Biochemist: The target is Cmr5, a protein of type III-B CRISPR systems. Its sequence is: MNLDLEAARTSQEIMKNTMGKQSKSVENLVTKTLGVLQENGIYACMLFLCSRSNTEKEIAKIIRSELLKMTDFVEKISLNSDNSKEIPDKEILEFLTNNICNDIDMLFFTKQLWEQTLIYTRYGAKARED

The starting minibinder, 73 residues long, is: NPYAGMNKEEKGAMYAELMRQYEREQNVVFADFDKKVAKEKSGKGSEDLWKDMLRKASAVGEKYAKKVKLLYS

Folding the sequences together gives this model.
């Protein structure tokens, strides 16, 4: 199972792409996101990330982008994209409904993968100096 | 194969045991990281320590992935 290796790689991308954000802010949002994922699942987790505002909005965009890259989202959306760099929340949530939440094995695998990614990211944010 | 001859119920119980062992080994890696970071808070070390943690956690994951694959082979 390469789950931990993929989670480790993705956590490093999240930390790299949040270098301009305060480490405590990244840690706090990752911690909240992990809690929503663990208690309410992948759809609720993504909805939570899509509904962040103000200072959390840009960090949430990075987290959800990297989590989605761990699925076939980019492949499926880029085939139909008109080169827009910002994908509507509706398209993200419809992808989850149509490709992951309707498949129990995919749902379970995705939850484990995202959970491990967020755990590793939380430790990275905790240790990072600003 | 050390799991050969197990029935479905026995394989389920062994999977649960393997996951408990995995969690314990992961927690050792995380605890060791926390201790090292507390000691070397300033300087170049924290990112290197985190990447070392990721390497060790990934190695634990690979070890148990092989065991689970063998269990259900």
């Amino acid at each position: 199972m390469n789950l931990d290796l993929e989670a480790a790689r993705t956590s490093q991308e999240i930390m790299k792409n949040t270098m301009g954000k305060q480490s405590k802010s990244v840690e706090n949002l990752v911690t909240k996101t992990l809690g929503v994922l663990q208690e309410n699942g992948i759809y609720a987790c993504m909805l939570f990330l899509c509904s962040r505002s103000n200072t959390e909005k840009e960090i949430a965009k990075i987290i959800r982008s990297e989590l989605l890259k761990m699925t076939d989202f980019v492949e499926k959306i880029s085939l139909n994209s008109d080169n827009s760099k910002e994908i509507p929340d509706k398209e993200i949530l419809e992808f989850l409904t149509n490709n992951i939440c309707n498949d129990i094995d995919m749902l379970f695998f995705t939850k484990q993968l995202w959970e491990q990614t967020l755990i590793y990211t939380r430790y990275g944010a905790k240790a990072r100096e600003d | 194969n050390p799991y050969a001859g197990m029935n479905k119920e026995e394989k389920g119980a062994m999977y649960a045991e393997l996951m408990r062992q995995y969690e314990r080994e992961q927690n050792v890696v995380f605890a060791d990281f926390d201790k090292k970071v507390a000691k070397e808070k300033s300087g170049k070390g924290s990112e290197d320590l985190w990447k070392d943690m990721l390497r060790k956690a990934s190695a634990v994951g690979e070890k148990y992935a092989k065991k689970v694959k063998l269990l259900y082979s």

Where does it sit?

Structural biologist: On a mostly helical site, which it covers with two helices. Binder Phe30, Phe33, Trp50, Met53, Leu54 and Ala57 form a hydrophobic cluster around target Tyr120 and Tyr123. Binder Tyr22 and Gln26 hydrogen-bond to target Asp4, and binder Asp34 makes a salt bridge with target Lys126. All the structures and outcomes here are computed, and none is measured.

Biochemist: What happens on changing binder serine 58 to arginine?

Structural biologist: Computed binding goes down sharply. Ser58, in the second helix, only grazes target Asp4, Leu5 and Ala8. Arginine presses against them, but binder Tyr22 stops packing against Asp4. The long side chain may crowd this corner. The starting design remains the incumbent, the best so far, on which each mutant is built.

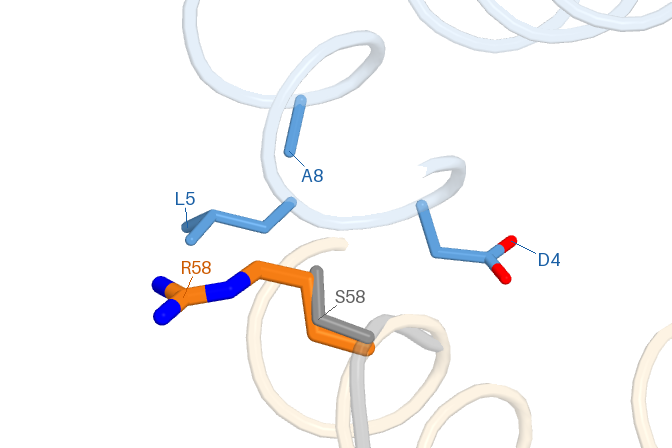
Serine 58 to arginine, with the old side chain in gray, the new one in orange, and target Asp4, Leu5 and Ala8 in blue. The close-ups each come from a single predicted structure, whose polar contacts are dashed; a bond that most other predictions lack is treated as absent in the text.

Biochemist: And glutamate 62 to methionine?

Structural biologist: Predicted binding is essentially unchanged. Either side chain just brushes target Asn2. A hydrogen bond appears between binder Gln26 and target Gln116, without evident benefit, and Glu62 stays.

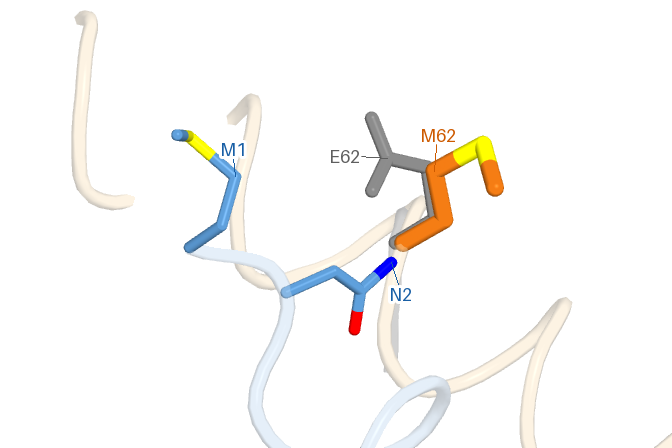
Glutamate 62 to methionine, beside target Met1 and Asn2.

Biochemist: What about serine 42 to threonine, in the loop between the helices?

Structural biologist: It ties with the incumbent in silico and is not kept. Both residues hardly reach target Glu129, so the added methyl group probably has little to rest against.

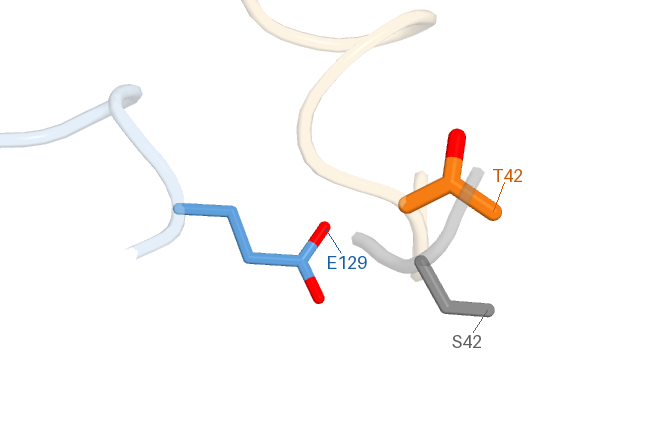
Serine 42 to threonine, near target Glu129.

Biochemist: How does aspartate 34 to tyrosine fare?

Structural biologist: It is predicted to impair binding severely. Asp34, on the first helix, pairs with the positive charge of target Lys126, which neutral tyrosine cannot do. The mutant has no reliable placement on the target, so blaming the lost salt bridge is an inference.

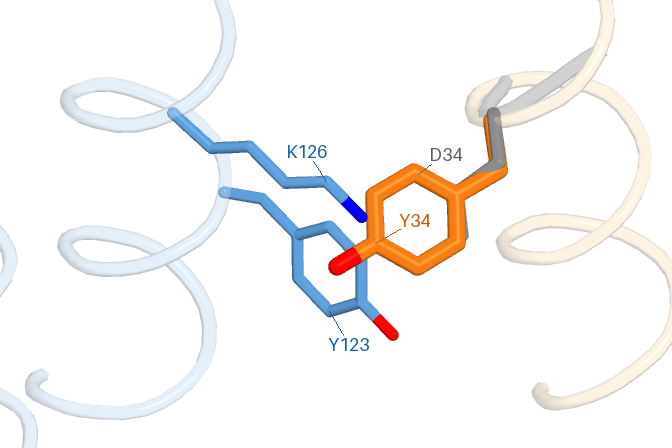
Aspartate 34 to tyrosine, overlaid on the incumbent's pose with target Tyr123 and Lys126.

Biochemist: And its neighbour, phenylalanine 33 to tyrosine?

Structural biologist: That mutant is a far poorer predicted binder. Phe33 lies against target Tyr123 and Ala127, whereas with tyrosine no convincing complex emerges. The only addition is a hydroxyl, which may lack room or a polar partner there.

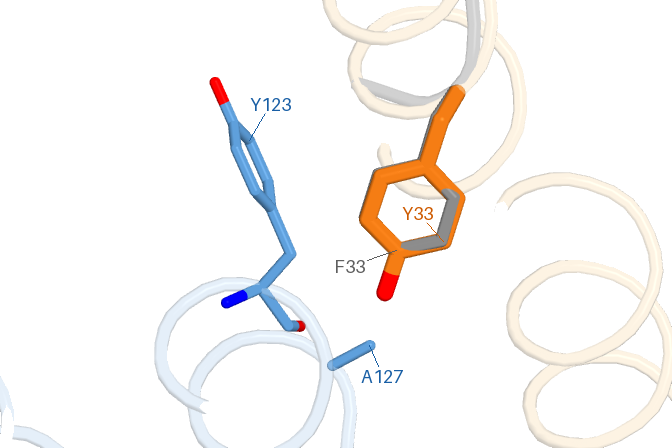
Phenylalanine 33 to tyrosine, overlaid on the incumbent's pose with target Tyr123 and Ala127.

Biochemist: What of methionine 53 to leucine together with alanine 65 to leucine?

Structural biologist: The pair underperforms badly in silico. Met53 rests on target Tyr123, while Ala65, farther along the second helix, has no consistent partner. The mutant's position is uncertain, and this pair alone cannot tell us which mutation is responsible.

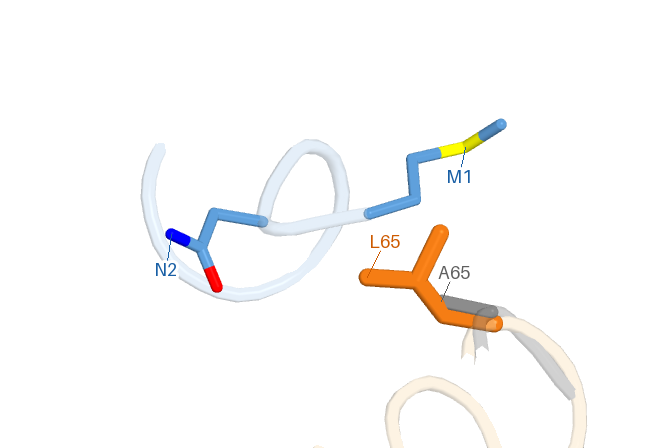
Alanine 65 to leucine in the double mutant, overlaid on the incumbent's pose with target Met1 and Asn2.

Biochemist: What does glycine 43 to arginine do?

Structural biologist: Computed binding holds about level. The Gly43 backbone hydrogen-bonds to target Glu129, and arginine bonds to the backbone of target Arg128 instead. Binder Trp50 also gains contact with target Ala127. It looks like an even trade, and glycine stays.

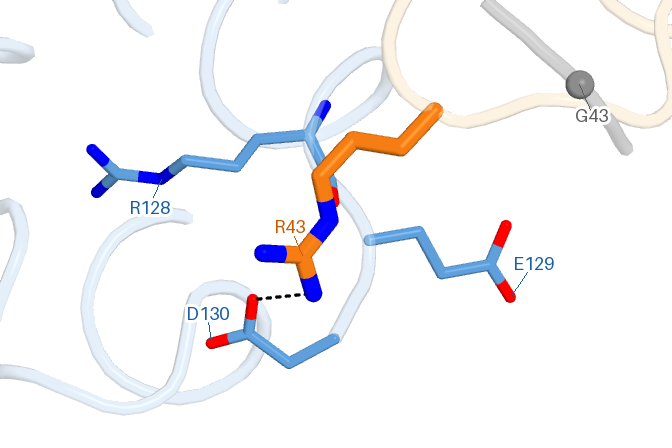
Glycine 43 to arginine, with the old binder overlaid on the new pose near target Arg128, Glu129 and Asp130.

Biochemist: And alanine 65 to leucine by itself?

Structural biologist: It makes no real difference to predicted binding and is not kept, although leucine now reaches target Asn2. That points to methionine 53 to leucine as the likely problem in the earlier pair.

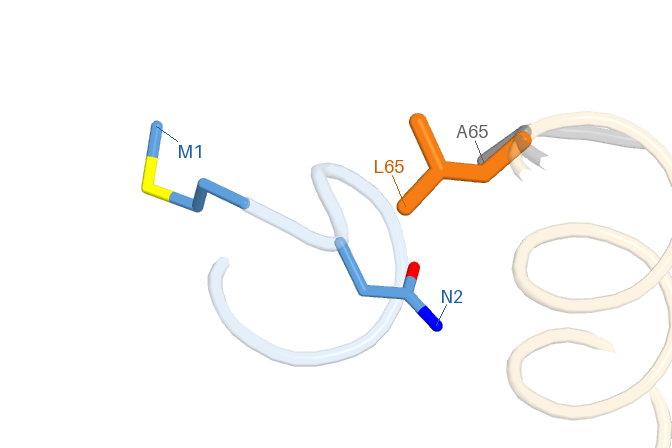
Alanine 65 to leucine, beside target Met1 and Asn2.

Biochemist: How about methionine 53 to phenylalanine?

Structural biologist: Computed binding drops steeply. Methionine's contact with target Tyr123 gives way to a complex too uncertain to read. Leucine and phenylalanine are both hydrophobic, so shape probably matters: a flexible, unbranched chain may fit where a branch or ring cannot.

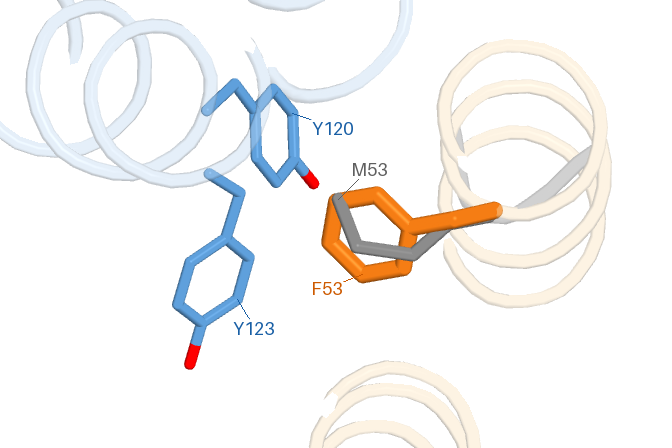
Methionine 53 to phenylalanine, with target Tyr120 and Tyr123.

Biochemist: Take lysine 41 to glycine with leucine 54 to phenylalanine. What happens?

Structural biologist: Together they are predicted to impair binding greatly. Lys41, in the loop, only skims target Glu129, whereas Leu54 nestles among target Ala8, Gln12 and Tyr120. The mutant cannot be placed with confidence, and the pair does not separate the two effects.

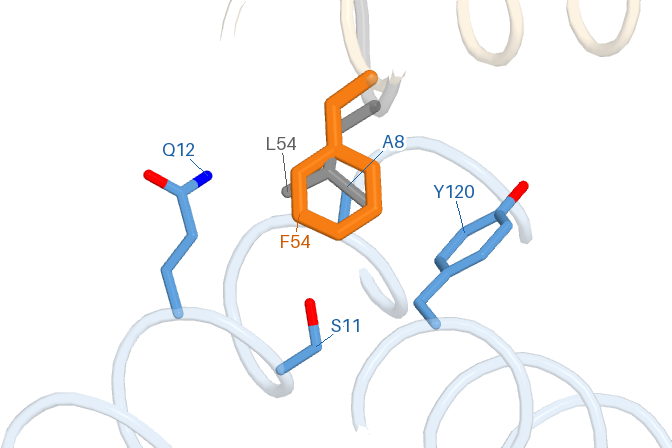
Leucine 54 to phenylalanine in the double mutant, overlaid on the incumbent's pose with target Ala8, Ser11, Gln12 and Tyr120.

Biochemist: And aspartate 34 to tyrosine with leucine 54 to methionine?

Structural biologist: This is a much poorer predicted binder. It alters both the partner of target Lys126 and the packing against target Ala8, Gln12 and Tyr120, leaving no dependable pose. Tyr34 is already damaging alone, so we cannot judge Met54.

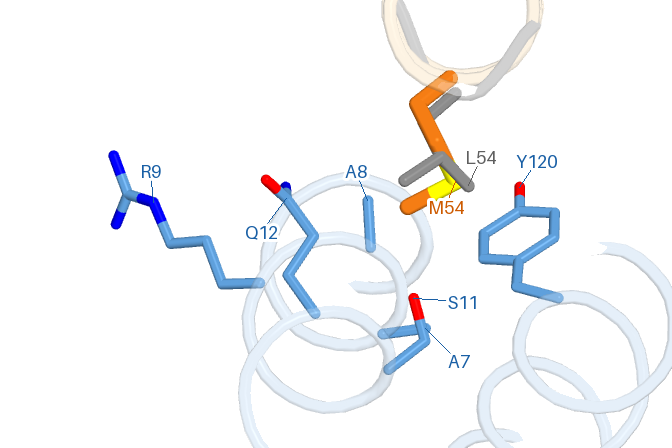
Leucine 54 to methionine in the double mutant, overlaid on the incumbent's pose with target residues including Ala8, Gln12 and Tyr120.

Biochemist: What about leucine 54 to phenylalanine alone?

Structural biologist: It underperforms by a wide margin in silico, again with no trustworthy placement, so the damage does not require Gly41. The ring is plausibly too bulky for the space leucine fills between target Ala8 and Tyr120.

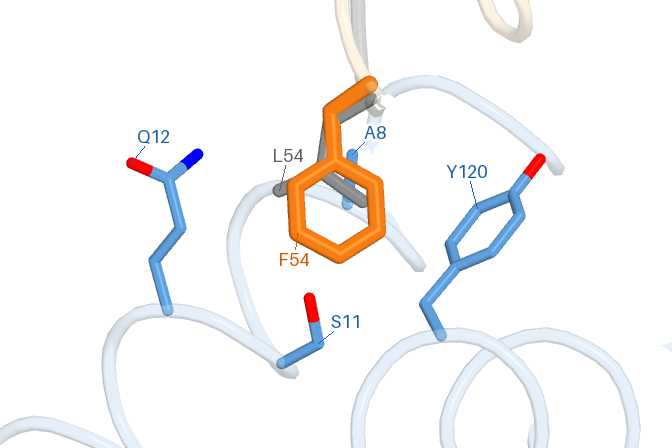
Leucine 54 to phenylalanine, overlaid on the incumbent's pose with target Ala8, Ser11, Gln12 and Tyr120.

Biochemist: And glycine 61 to tyrosine?

Structural biologist: Computed binding goes down a long way. Gly61 scarcely meets target Asp4. Tyrosine lies against it, but binder Tyr22 and Gln26 lose their hydrogen bonds to Asp4, and Tyr22 loses its packing there, bonding to target Gln116 instead. The new ring seems to displace better partners for the carboxylate.

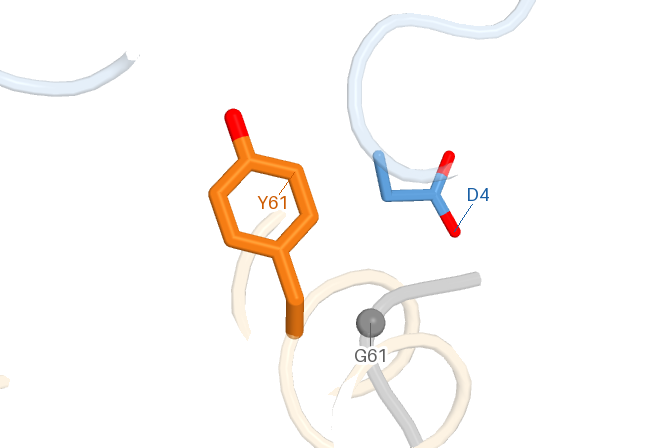
Glycine 61 to tyrosine, beside target Asp4.

Biochemist: What of valine 37 to leucine with lysine 51 to phenylalanine?

Structural biologist: This mutant outperforms the starting design in silico and becomes the incumbent. Val37 hardly reaches target Ala127, while the longer leucine settles against it and target Lys126. On the second helix, Phe51 lies on target Gln12, which lysine only grazed. Fuller packing probably helps, though neither mutation can take the credit alone.

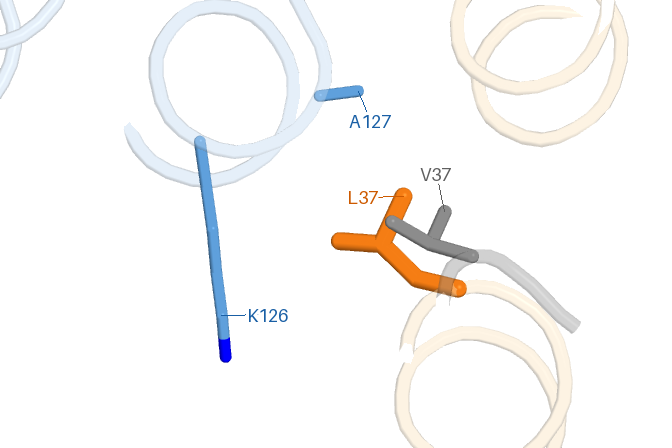
Valine 37 to leucine, with target Lys126 and Ala127.

Biochemist: From there, how does leucine 54 to alanine do?

Structural biologist: It is predicted to impair binding heavily, and the pose becomes unreliable. Alanine presumably leaves a hollow among target Ala8, Gln12 and Tyr120. With phenylalanine also disfavoured, the position appears to need something of leucine's size.

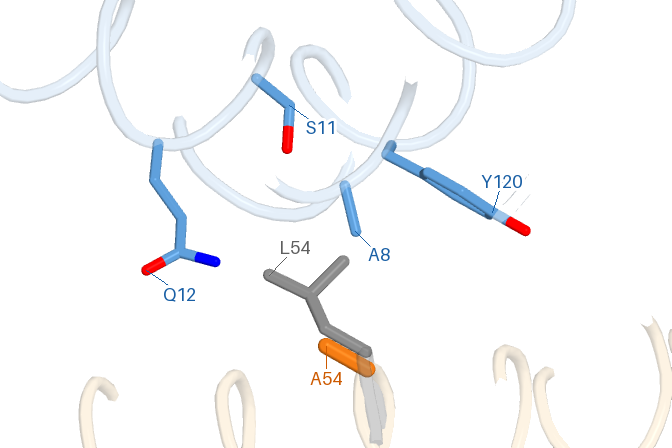
Leucine 54 to alanine, overlaid on the incumbent's pose with target Ala8, Ser11, Gln12 and Tyr120.

Biochemist: And tyrosine 22 to phenylalanine with phenylalanine 51 to glycine?

Structural biologist: Computed binding goes down. Lacking the hydroxyl, Phe22 leaves target Asp4 and rests on target Gln116, and binder Gln26 also loses its bond to Asp4. Gly51 gives up the contact with target Gln12, and glycine tends to loosen helices. Either mutation could contribute, and neither is kept.

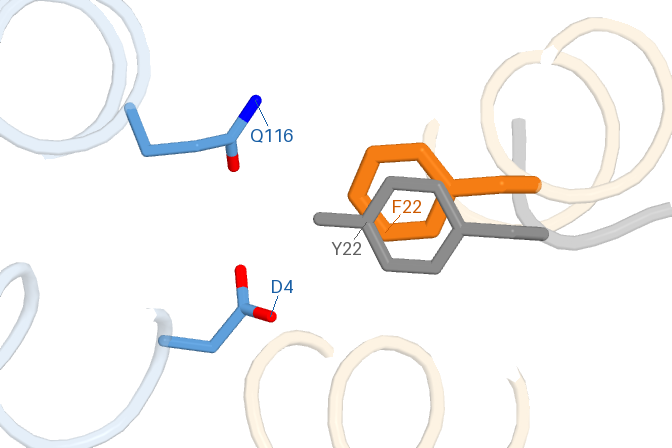
Tyrosine 22 to phenylalanine, with target Asp4 and Gln116.

Biochemist: What does serine 46 to arginine do?

Structural biologist: It gives a better predicted binder, the new incumbent. Ser46, early in the second helix, simply sits against target Ala127. Arginine keeps that contact, hydrogen-bonds to the backbone of target Lys126 and Ala127, and lies along target Glu129 in a salt bridge. Its positive charge probably suits this helix end and acidic loop, outweighing binder Phe33's lost contact with Ala127.

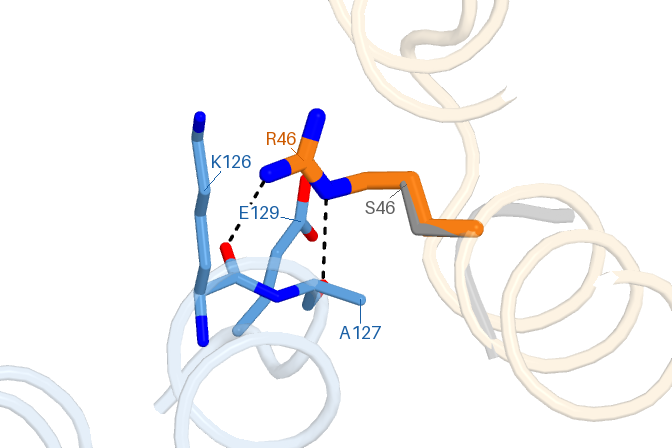
Serine 46 to arginine, with target Lys126, Ala127 and Glu129.

Biochemist: How about phenylalanine 51 to alanine?

Structural biologist: The mutant performs about equally in silico. Contact with target Gln12 disappears, as do the hydrogen bonds that binder Gln26 makes by now to target Gln116 and Tyr120. The contacts do not explain why this costs so little. Phe51 stays, but Leu37 may be the more useful of that earlier pair.

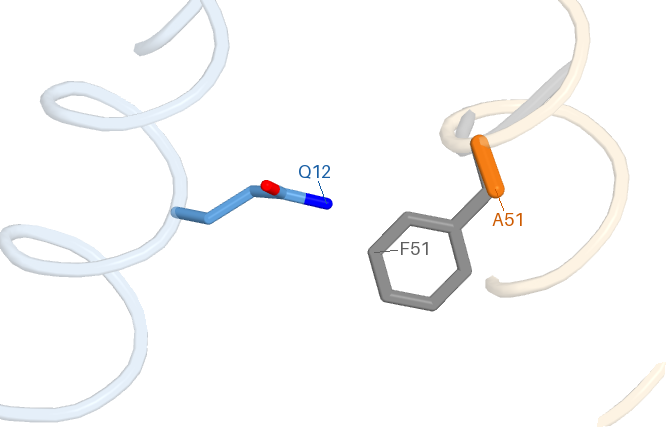
Phenylalanine 51 to alanine, beside target Gln12.

Biochemist: And serine 58 to valine?

Structural biologist: It is predicted to improve binding and is kept. In the incumbent, Ser58 makes a backbone hydrogen bond to target Asn2, whereas valine fits against target Asp4 and Leu5. A compact nonpolar group seems to fill a space that arginine overcrowds, and binder Tyr22 stays packed against Asp4.

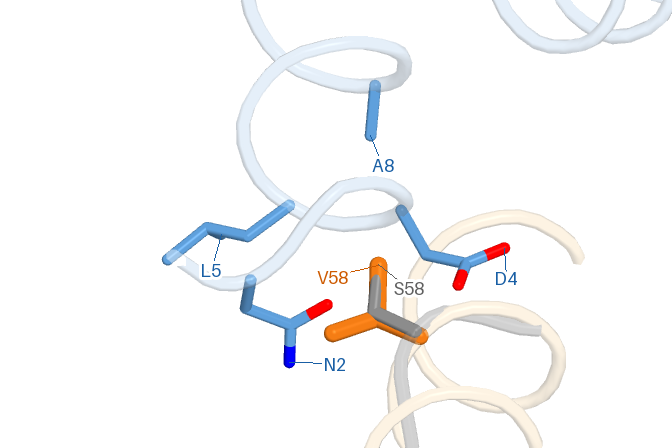
Serine 58 to valine, with target Asn2, Asp4, Leu5 and Ala8.

Biochemist: Which design comes out best overall?

Structural biologist: That one, a far better predicted binder than the start, with a confidently modelled interface. It combines valine 37 to leucine, serine 46 to arginine, lysine 51 to phenylalanine and serine 58 to valine. Its sequence is: NPYAGMNKEEKGAMYAELMRQYEREQNVVFADFDKKLAKEKSGKGREDLWFDMLRKAVAVGEKYAKKVKLLYS

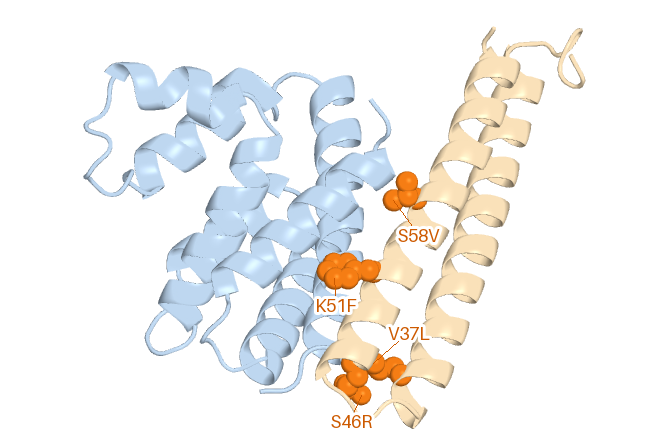
The whole final complex, with the target in pale blue, the binder in pale orange and side chains that differ from the start as orange spheres.

Biochemist: So what does this target want from a binder?

Structural biologist: The predictions favour a closely fitted hydrophobic centre around target Tyr120 and Tyr123, with phenylalanine at binder position 33, methionine at 53 and leucine at 54. Binder Phe30, Trp50 and Ala57 complete it, though no mutant tests them.

Around that centre, they favour partners for the target's charges: binder Tyr22 and Gln26 for Asp4, binder Asp34 for Lys126, and binder Arg46 for Glu129 and the nearby backbone. Modest nonpolar side chains suit the edges, namely valine at 58 and probably leucine at 37. Binder positions 42, 43, 62 and 65 tolerate the mutations tried, and 51 accepts alanine.

They argue against reshaping the centre, even by a hydroxyl at 33, against tyrosine in place of Asp34, and against bulky residues at 58 or 61, which gain contact with target Asp4 at the expense of its existing partners.